# Fitting a minibinder to a Schistosomatidae glycine cleavage system H protein

The site on this glycine cleavage system H protein, from Schistosomatidae, posed a mixed chemical problem. Exposed strand backbone lay beside valines, a tyrosine, and both acidic and basic side chains, so a binder had to cover nonpolar surface without stranding polar groups. The structures and binding effects described here were all computed, and none was measured.

Target sequence: MYVLLGRPTSLISKTILLSRTFSTSCKLTSNVYYTQKHEWIKVNGDVGTVGISKYAEQNLGDIVYVELPAVGDKVNVNDQCAVVESVKAVSEVYSPVSGTIIEVNSDVEKSTKIINQSPSDEGWLFKLRLSDLSQVKNLLSEENYDKFLTSES

Starting 73-residue minibinder: PHIRIVDLLSRALVRFIDEDGEERDGYLYRFREADGTVYRILRELDGSNPRKFPDSELEAVKRRLRMVFIEPQ

Predicted starting complex, target first:
């Protein structure tokens, strides 16, 4: 006795697949954005890491004090939430996006020269959980920030 | 950018005893903001452990840290 079941035909269902998309180099698909007030934010999922740009660090010079927000603070976009003080100026740091502060950089609190040495990396100031990811669309890409700096004379 | 200019009025080299009882050398700064507020920053020579306080608290801070000036003021 013999049954000829049609095998499941699966034709072409490569449908789904997977795409193992691999990310390109950071240079082409940057997750870093800037404000016109010279803050940067690196966005990974719904978490943003915020600092001051190298341009801002160069204008400030030797940084002697910082005030960082408290973990748990809720901030709105453009709220002042940190202060960076140098021997010649005080820079008020505004949040690029709305969210809740989840971490502050204790290494920067202990030694402010980390901001001078590594403003775009180790000198980050705080991390927040974004409450509205669509706000990232209002920020400058790295390329547009570079153009903004050039046009600012 | 929201940058406010401050006036650095003085910087003095000082020696003090920190909260752990260790002797440190540092810089004691005196700043003035545009609104006339005068404040101090104390920072160790390598840039560590900055402390900020109103100018009016200087004498209390000097006593608490047993601060001495290493160069004439």
């Amino acid at each position: 006795m013999y049954v000829l079941l049609g095998r499941p035909t699966s034709l072409i269902s490569k449908t789904i697949l997977l795409s193992r998309t691999f990310s390109t180099s950071c240079k082409l698909t940057s997750n870093v954005y800037y404000t016109q007030k010279h803050e940067w934010i690196k966005v990974n999922g719904d978490v943003g890491t915020v600092g001051i740009s190298k341009y801002a660090e160069q204008n400030l010079g030797d940084i002697v004090y910082v005030e960082l927000p408290a973990v748990g603070d809720k901030v709105n976009v453009n709220d002042q939430c940190a202060v960076v003080e140098s021997v010649k100026a005080v820079s008020e740091v505004y949040s690029p996006v709305s969210g809740t502060i989840i971490e502050v950089n204790s290494d920067v609190e202990k030694s402010t020269k980390i901001i001078n040495q590594s403003p775009s990396d180790e000198g980050w100031l705080f991390k927040l959980r974004l409450s509205d990811l669509s706000q990232v669309k209002n920020l400058l890409s790295e390329e547009n920030y570079d153009k903004f700096l050039t046009s600012e004379s | 950018p929201h940058i406010r200019i401050v006036d650095l009025l003085s910087r003095a080299l000082v020696r003090f005893i920190d909260e752990d009882g260790e002797e440190r050398d540092g810089y004691l700064y005196r700043f003035r903001e545009a609104d006339g507020t005068v404040y101090r920053i104390l920072r160790e020579l390598d840039g560590s452990n900055p402390r900020k306080f109103p100018d009016s608290e200087l004498e209390a801070v000097k006593r608490r840290l047993r601060m001495v000036f290493i160069e004439p003021q």

In the starting model, the binder's N-terminal segment paired with the backbone of target K88, V90 and E92. Its sheet covered target V64, Y65, E85 and V87, and a loop reached target K110 and K113. Each mutant was built on and compared with the incumbent, the best design so far, which was initially the starting sequence.

## R4Q + L8Y + D46E

Binder R4 paired with target V90 and formed a salt bridge with target E92. Binder L8 grazed target V87, and the D46 backbone hydrogen-bonded to target K113. In our computational screen, these changes were predicted to weaken binding greatly. No reliable complex emerged, so the loss could not be traced to any one of them.

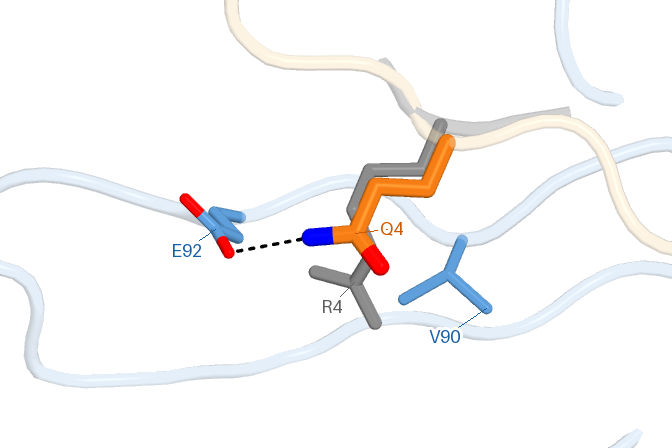
R4Q beside target V90 and E92, with the old side chain gray, the new one orange and target residues blue. In every panel, a dashed line is a polar contact in that particular model; the description keeps to bonds found in a majority of the models.

## R4V + K52N

Binder R4 again lay against target V90 and E92, while K52 rested on target Y65 and ion-paired with target E85. Our calculations indicated that the pair strongly disfavored complex formation. The placement was uncertain, but removing two positive charges that faced glutamates was a plausible cause.

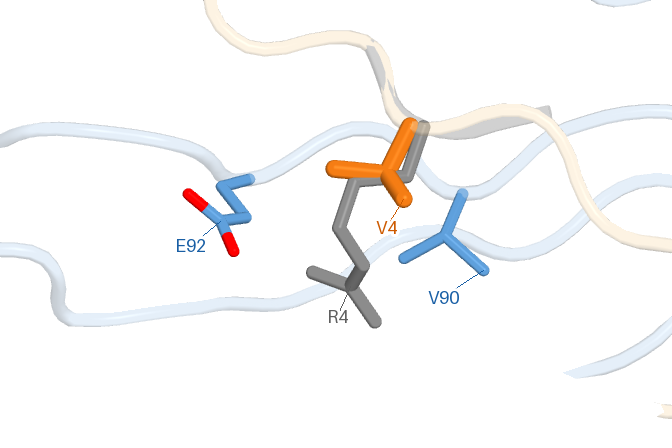
R4V with target V90 and E92.

## F31Y + D46Y + N49D

Binder F31 covered target V64 and V87, while the backbones of D46 and N49 bonded to target K113 and K110, respectively. The variant showed much poorer predicted binding. It had no dependable docked structure to reveal whether the sheet or the loop had suffered.

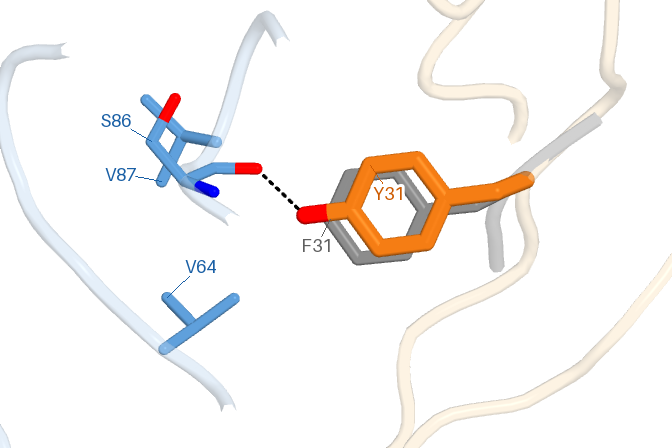
F31Y with target V64, S86 and V87.

## Y29F + F31A + K52R

Binder Y29 and F31 shared target V64, and K52 met target Y65 and E85. In the screen, this combination was predicted to weaken binding sharply, leaving no trustworthy pose. Alanine removed the most nonpolar surface, which made F31A a suspect, although it was not tested alone.

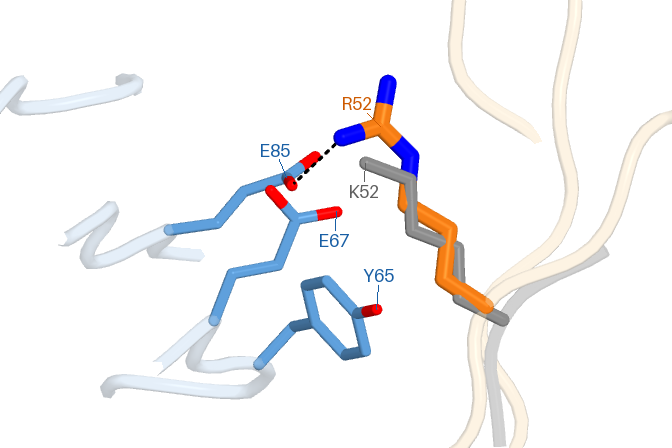
K52R with target Y65, E67 and E85.

## F31V + R51K

Binder F31 lay across target V64 and V87, whereas R51 only brushed target Y65. The calculations indicated that these changes strongly disfavored the complex. Binder K51 remained peripheral, and V31 made no stable contact. Binder Y29 picked up target V87 and the packing around target E85 shifted, but valine was probably too short to fill the vacated space.

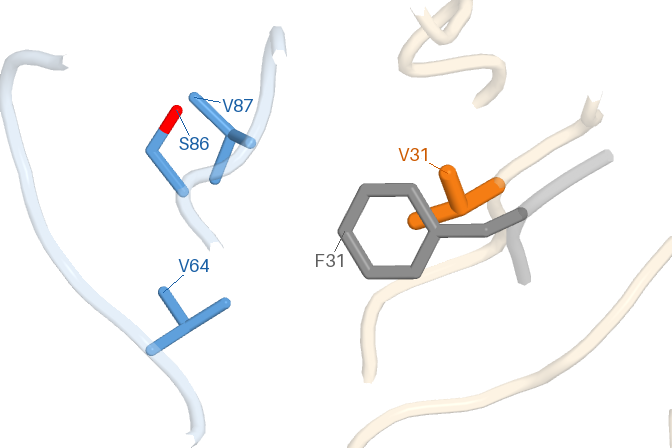
F31V with target V64, S86 and V87.

## R4H + Y29E + P50V

Binder R4 engaged target V90 and E92, Y29 touched target V64, and P50 sat against target Y65. The variant showed far poorer predicted binding and could not be placed with confidence. A carboxylate against valine may have been costly, as may the loss of proline's restraint on the loop.

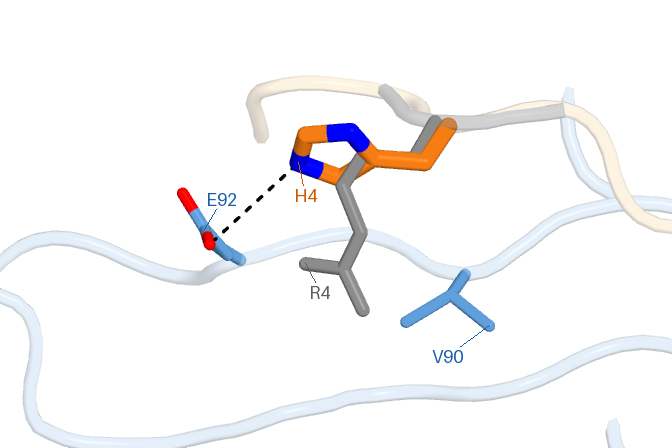
R4H with target V90 and E92.

## P1A + Y29F + F31E

Binder P1 touched target H38, and the Y29 and F31 rings covered target V64, with F31 also reaching V87. Our screen predicted that these changes would weaken binding severely. No credible pose remained. Glutamate at 31 would have brought charge onto a nonpolar patch, a likely but unproven penalty.

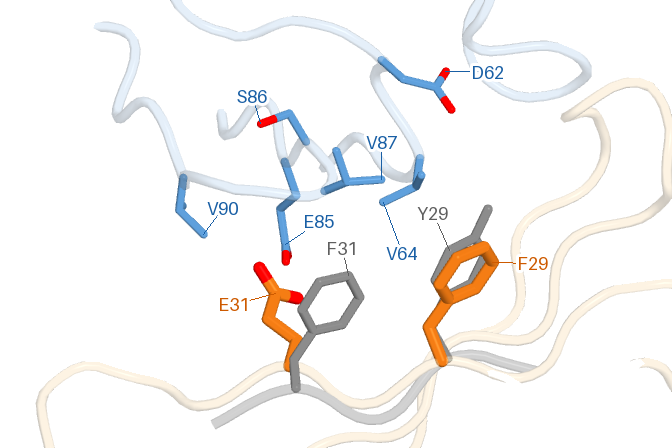
Y29F and F31E overlaid on the earlier design's pose, near target V64, E85 and V87.

## R4H + F31Y + D46N

Binder R4 bridged to target E92, F31 contacted target V64 and V87, and the D46 backbone bonded to target K113. The calculations indicated that this set strongly disfavored association. Binder H4 kept the pairing with target V90 but not the salt bridge, and N46 lost its hydrogen bond. Binder Y31 bonded to the backbone of target S86 and V87 but left V64. The new polar contacts apparently did not repay the combined losses.

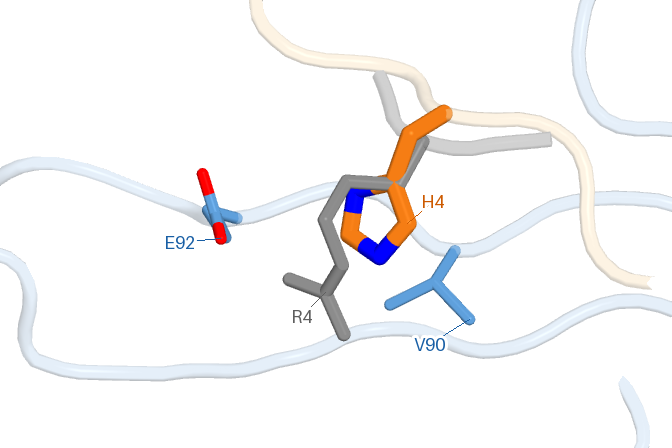
R4H with target V90 and E92.

## R4G + R43L

Binder R4 ion-paired with target E92. Binder R43 did the same with target D62, while bonding to the I63 backbone and touching V64. The variant showed poorer predicted binding. Binder G4 retained only the backbone bond to target V90, and L43 only the contact with target V64. Binder G47 and P50 reached target T112, which seemingly could not offset losing both arginines' polar contacts.

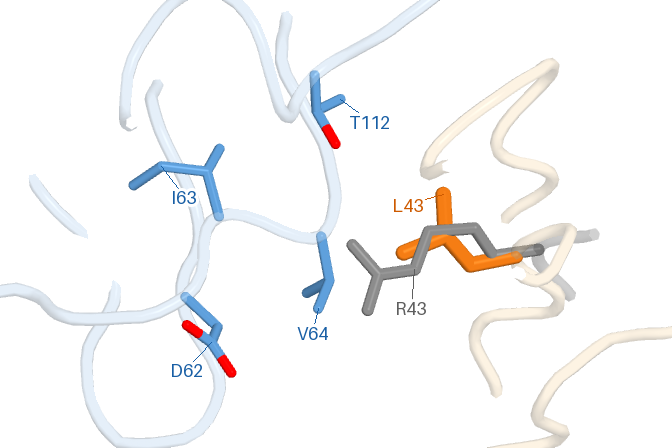
R43L with target D62, I63, V64 and T112.

## L8A + Y39F

Binder L8 skimmed target V87, and Y39 hydrogen-bonded to target E85. In the screen, the pair was predicted to weaken binding greatly, with no well-defined complex. Deleting the hydroxyl may have deprived the glutamate of a partner, though shortening L8 could also have disturbed the binder's fold.

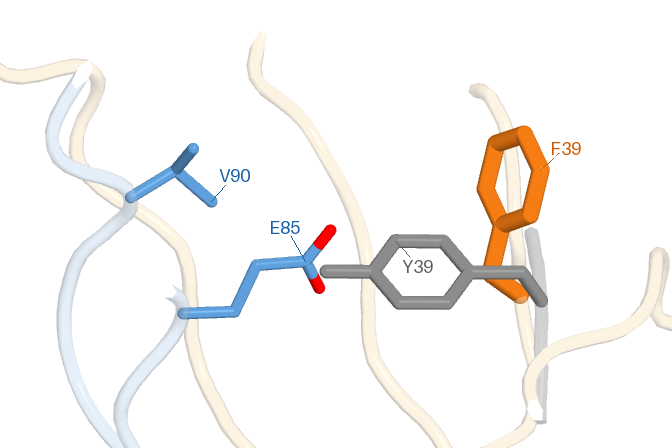
Y39F with target E85 and V90.

## F31L + S48T

Binder F31 spanned target V64 and V87, and S48 made slight contact with target K110. Our calculations indicated that these changes favored complex formation, and the mutant became the incumbent. Binder L31 held target V87, Y29 extended onto it too, and T48 settled against target S111. Leucine plausibly offered reach that valine and alanine lacked without the polar group of tyrosine or glutamate, but the credit could not be separated from S48T.

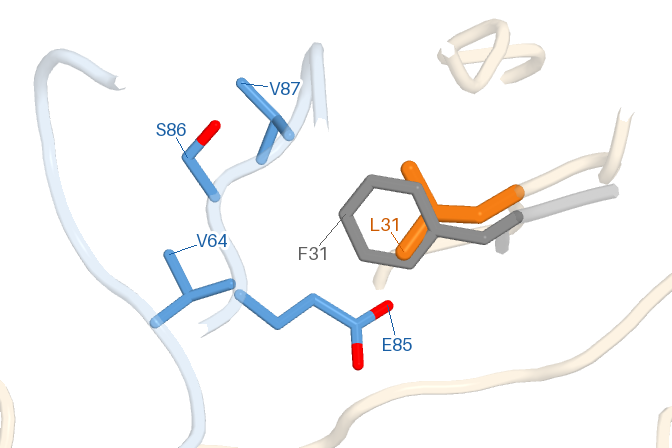
F31L with target V64, E85, S86 and V87.

## P1Q + R43E + R51V

In the new incumbent, binder P1 had no persistent contact, R43 engaged target D62, I63 and V64, and R51 grazed target Y65. The variant showed better predicted binding, and all three changes were carried forward. Binder Q1 touched target H38, V51 stayed marginal, and E43 formed a salt bridge with target K113. Position 43 lay within reach of both charges, so glutamate may have found a replacement partner where leucine could not.

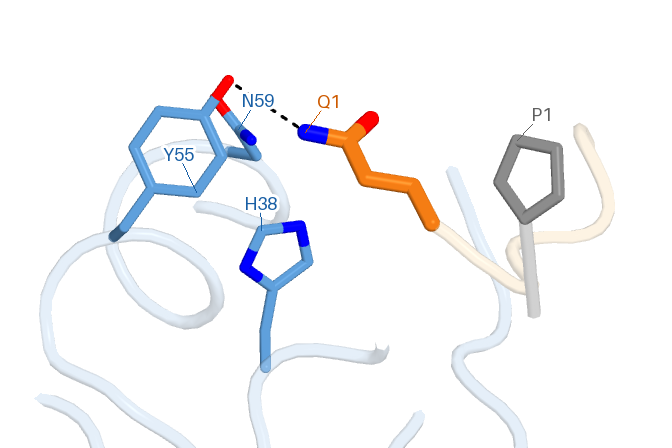
P1Q with target H38, Y55 and N59.

## H2A + Y39H

Binder H2 paired with the target E92 backbone and lay on target Y94, while Y39 bonded to and leaned on target E85. Our screen predicted that the changes would weaken binding. Binder H39 preserved the contacts with target E85. Binder A2 kept the backbone bond and touched target K37, but left Y94. That lost ring contact may have mattered, as may binder E33 approaching the like charge of target E85.

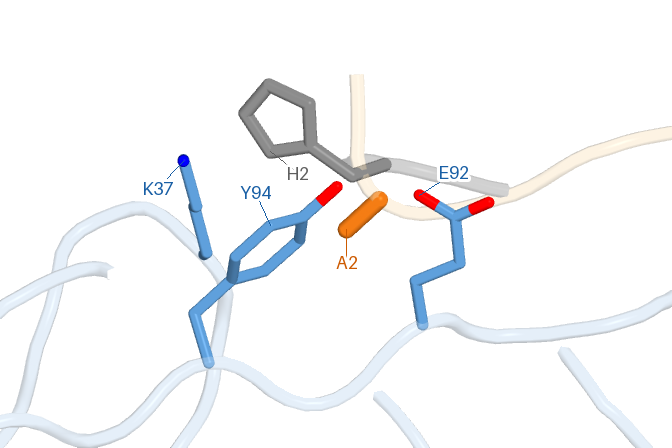
H2A with target K37, E92 and Y94.

## R4N + Y29T

Binder R4 met target V90 and E92, and Y29 now covered both target V64 and V87. The calculations indicated that this pair strongly disfavored the complex. No reliable arrangement was found, but threonine was probably too small to replace a ring spanning two valines.

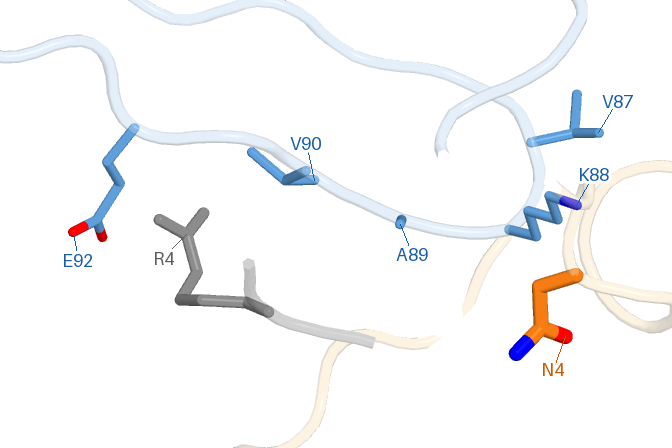
R4N overlaid on the earlier design's pose, near target K88, V90 and E92.

## H2R + I41W

Binder H2 contacted target E92 and Y94, and I41 sat on target V64. The variant showed much poorer predicted binding, without a convincing pose. Tryptophan may have crowded the middle of the interface, although the arginine could not be excluded as a cause.

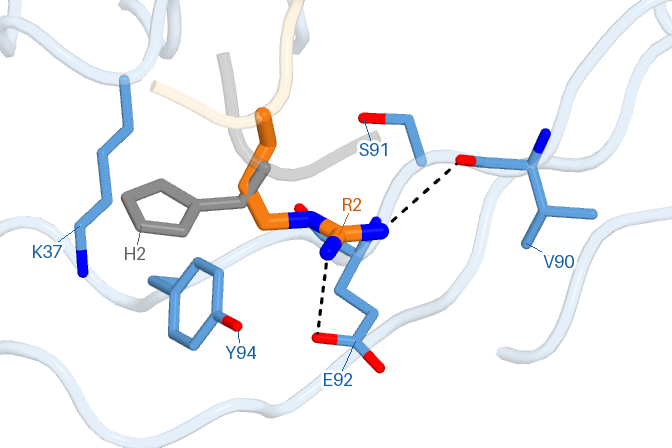
H2R with target K37, E92 and Y94.

## E43W + V51F + K52F

Binder E43 ion-paired with target K113, and V51 brushed target Y65. Binder K52 lay on that tyrosine while bridging to target E67 and E85. In the screen, the three aromatic residues were predicted to weaken binding sharply. The pose was unresolved, but exchanging complementary charges for bulky rings offered a likely explanation.

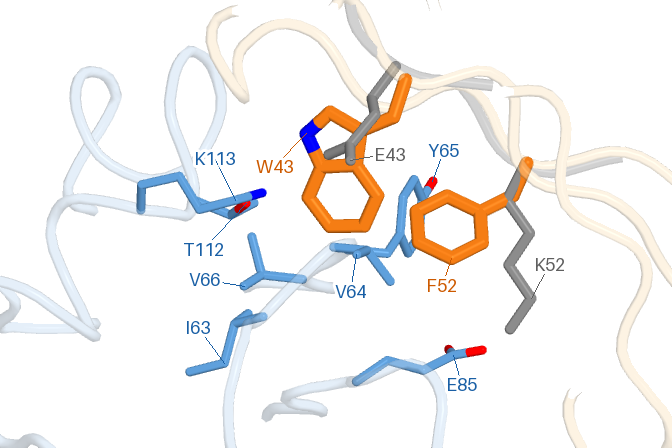
E43W and K52F overlaid on the earlier design's pose, near target Y65, E85 and K113.

## R4H + I5Q + E33Y

Binder R4 held target V90 and E92, I5 skimmed target K88 and A89, and E33 grazed target V90. Our calculations indicated that these changes favored complex formation, and the mutant became the incumbent. Binder H4 kept the strand pairing and hydrogen-bonded to target E92, while Q5 remained peripheral. Binder Y33 lay against target E85 and V90 and bonded to E85, as Y39 lost that bond.

Replacing an acid near target E85 with a ring bearing a hydrogen-bond donor was the most appealing explanation, though not an isolated one. R4H had appeared in two much weaker predicted binders, so this result also suggested that arginine at 4 was dispensable in the right surroundings.

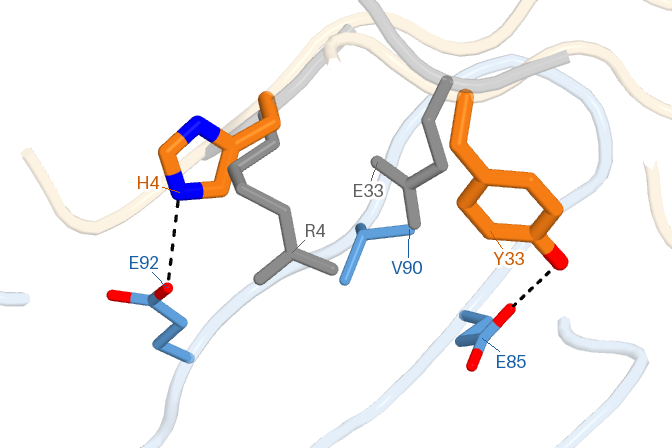
R4H and E33Y with target E85, V90 and E92.

## Q1E + Q5E + P50M

Binder Q1 now only grazed target E92, Q5 skimmed target K88 and A89, and P50 rested on target Y65. The variant showed far poorer predicted binding. Both glutamates stayed marginal, M50 added a contact with target T112, and binder I41 left target V64. These shifts hardly explained so large a drop; added negative charge or a looser loop may have contributed.

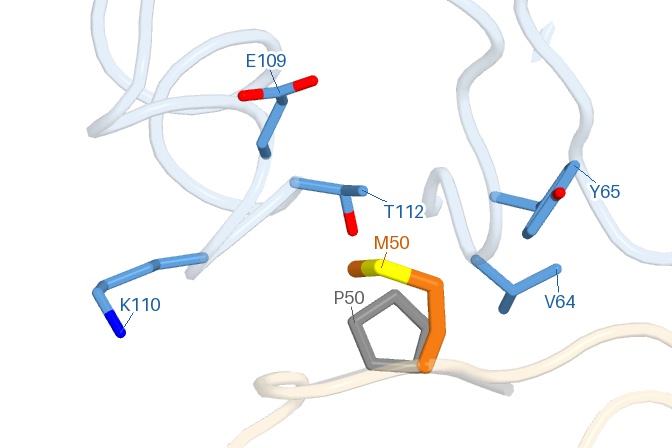
P50M with target V64, Y65, K110 and T112.

## E43Q + G47E + P50M

Binder E43 bridged to target K113 while lying near the like charge of target D62. Binder G47 lightly touched target K110 through K113, and P50 met target Y65. Our screen predicted that the changes would weaken binding greatly. Yet Q43 touched target V64 and bonded to T112, E47 took over the salt bridge to target K113, and M50 reached target T112. Only the contact between binder T48 and target S111 was lost elsewhere. The contacts did not account for the result, so the loop may have depended on glycine and proline for its shape.

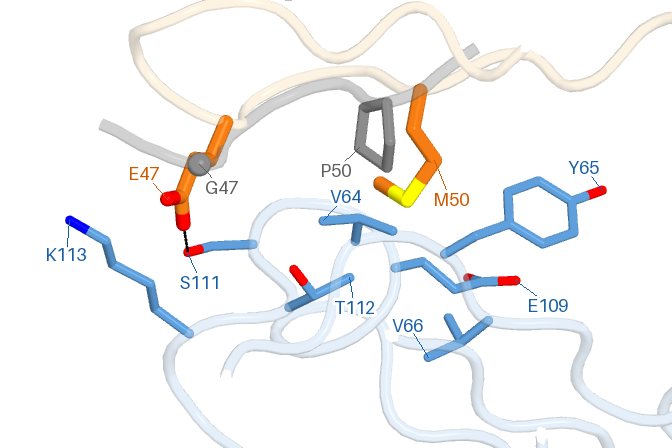
P50M and G47E with target Y65, S111, T112 and K113.

## The resulting design and what the target favored

The best design carried P1Q + R4H + I5Q + F31L + E33Y + R43E + S48T + R51V. It had a confidently modelled interface and far better predicted binding than the start.

Final sequence: QHIHQVDLLSRALVRFIDEDGEERDGYLYRLRYADGTVYRILEELDGTNPVKFPDSELEAVKRRLRMVFIEPQ

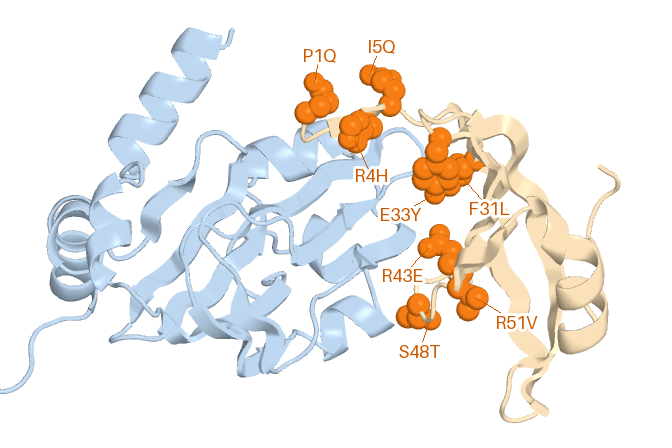
The final complex, with the target pale blue, the binder pale orange and side chains that differ from the start as orange spheres.

Because changes always came in groups, the preferences at single positions remained inferences. The predictions favored backbone pairing of binder positions 2, 4 and 6 with target E92, V90 and K88. Histidine suited position 2, against target Y94, and position 4, as a polar partner for target E92.

Over target V64 and V87, they favored close nonpolar cover from binder Y29, L31 and I41. Target E85 was best served by a donor, binder Y33, and a positive charge, K52. Binder E43 complemented target K113. In the loop, T48 met target S111, the N49 backbone paired with target K110, and P50 lay on target Y65.

The predictions argued against small or charged residues at binder positions 29 and 31, bulky rings at 41, 43 and 52, removing K52, and replacing G47 or P50. They also gave little reason to pursue extra contacts at the expense of the loop's native glycine and proline, since mutants that did so had much weaker predicted binding.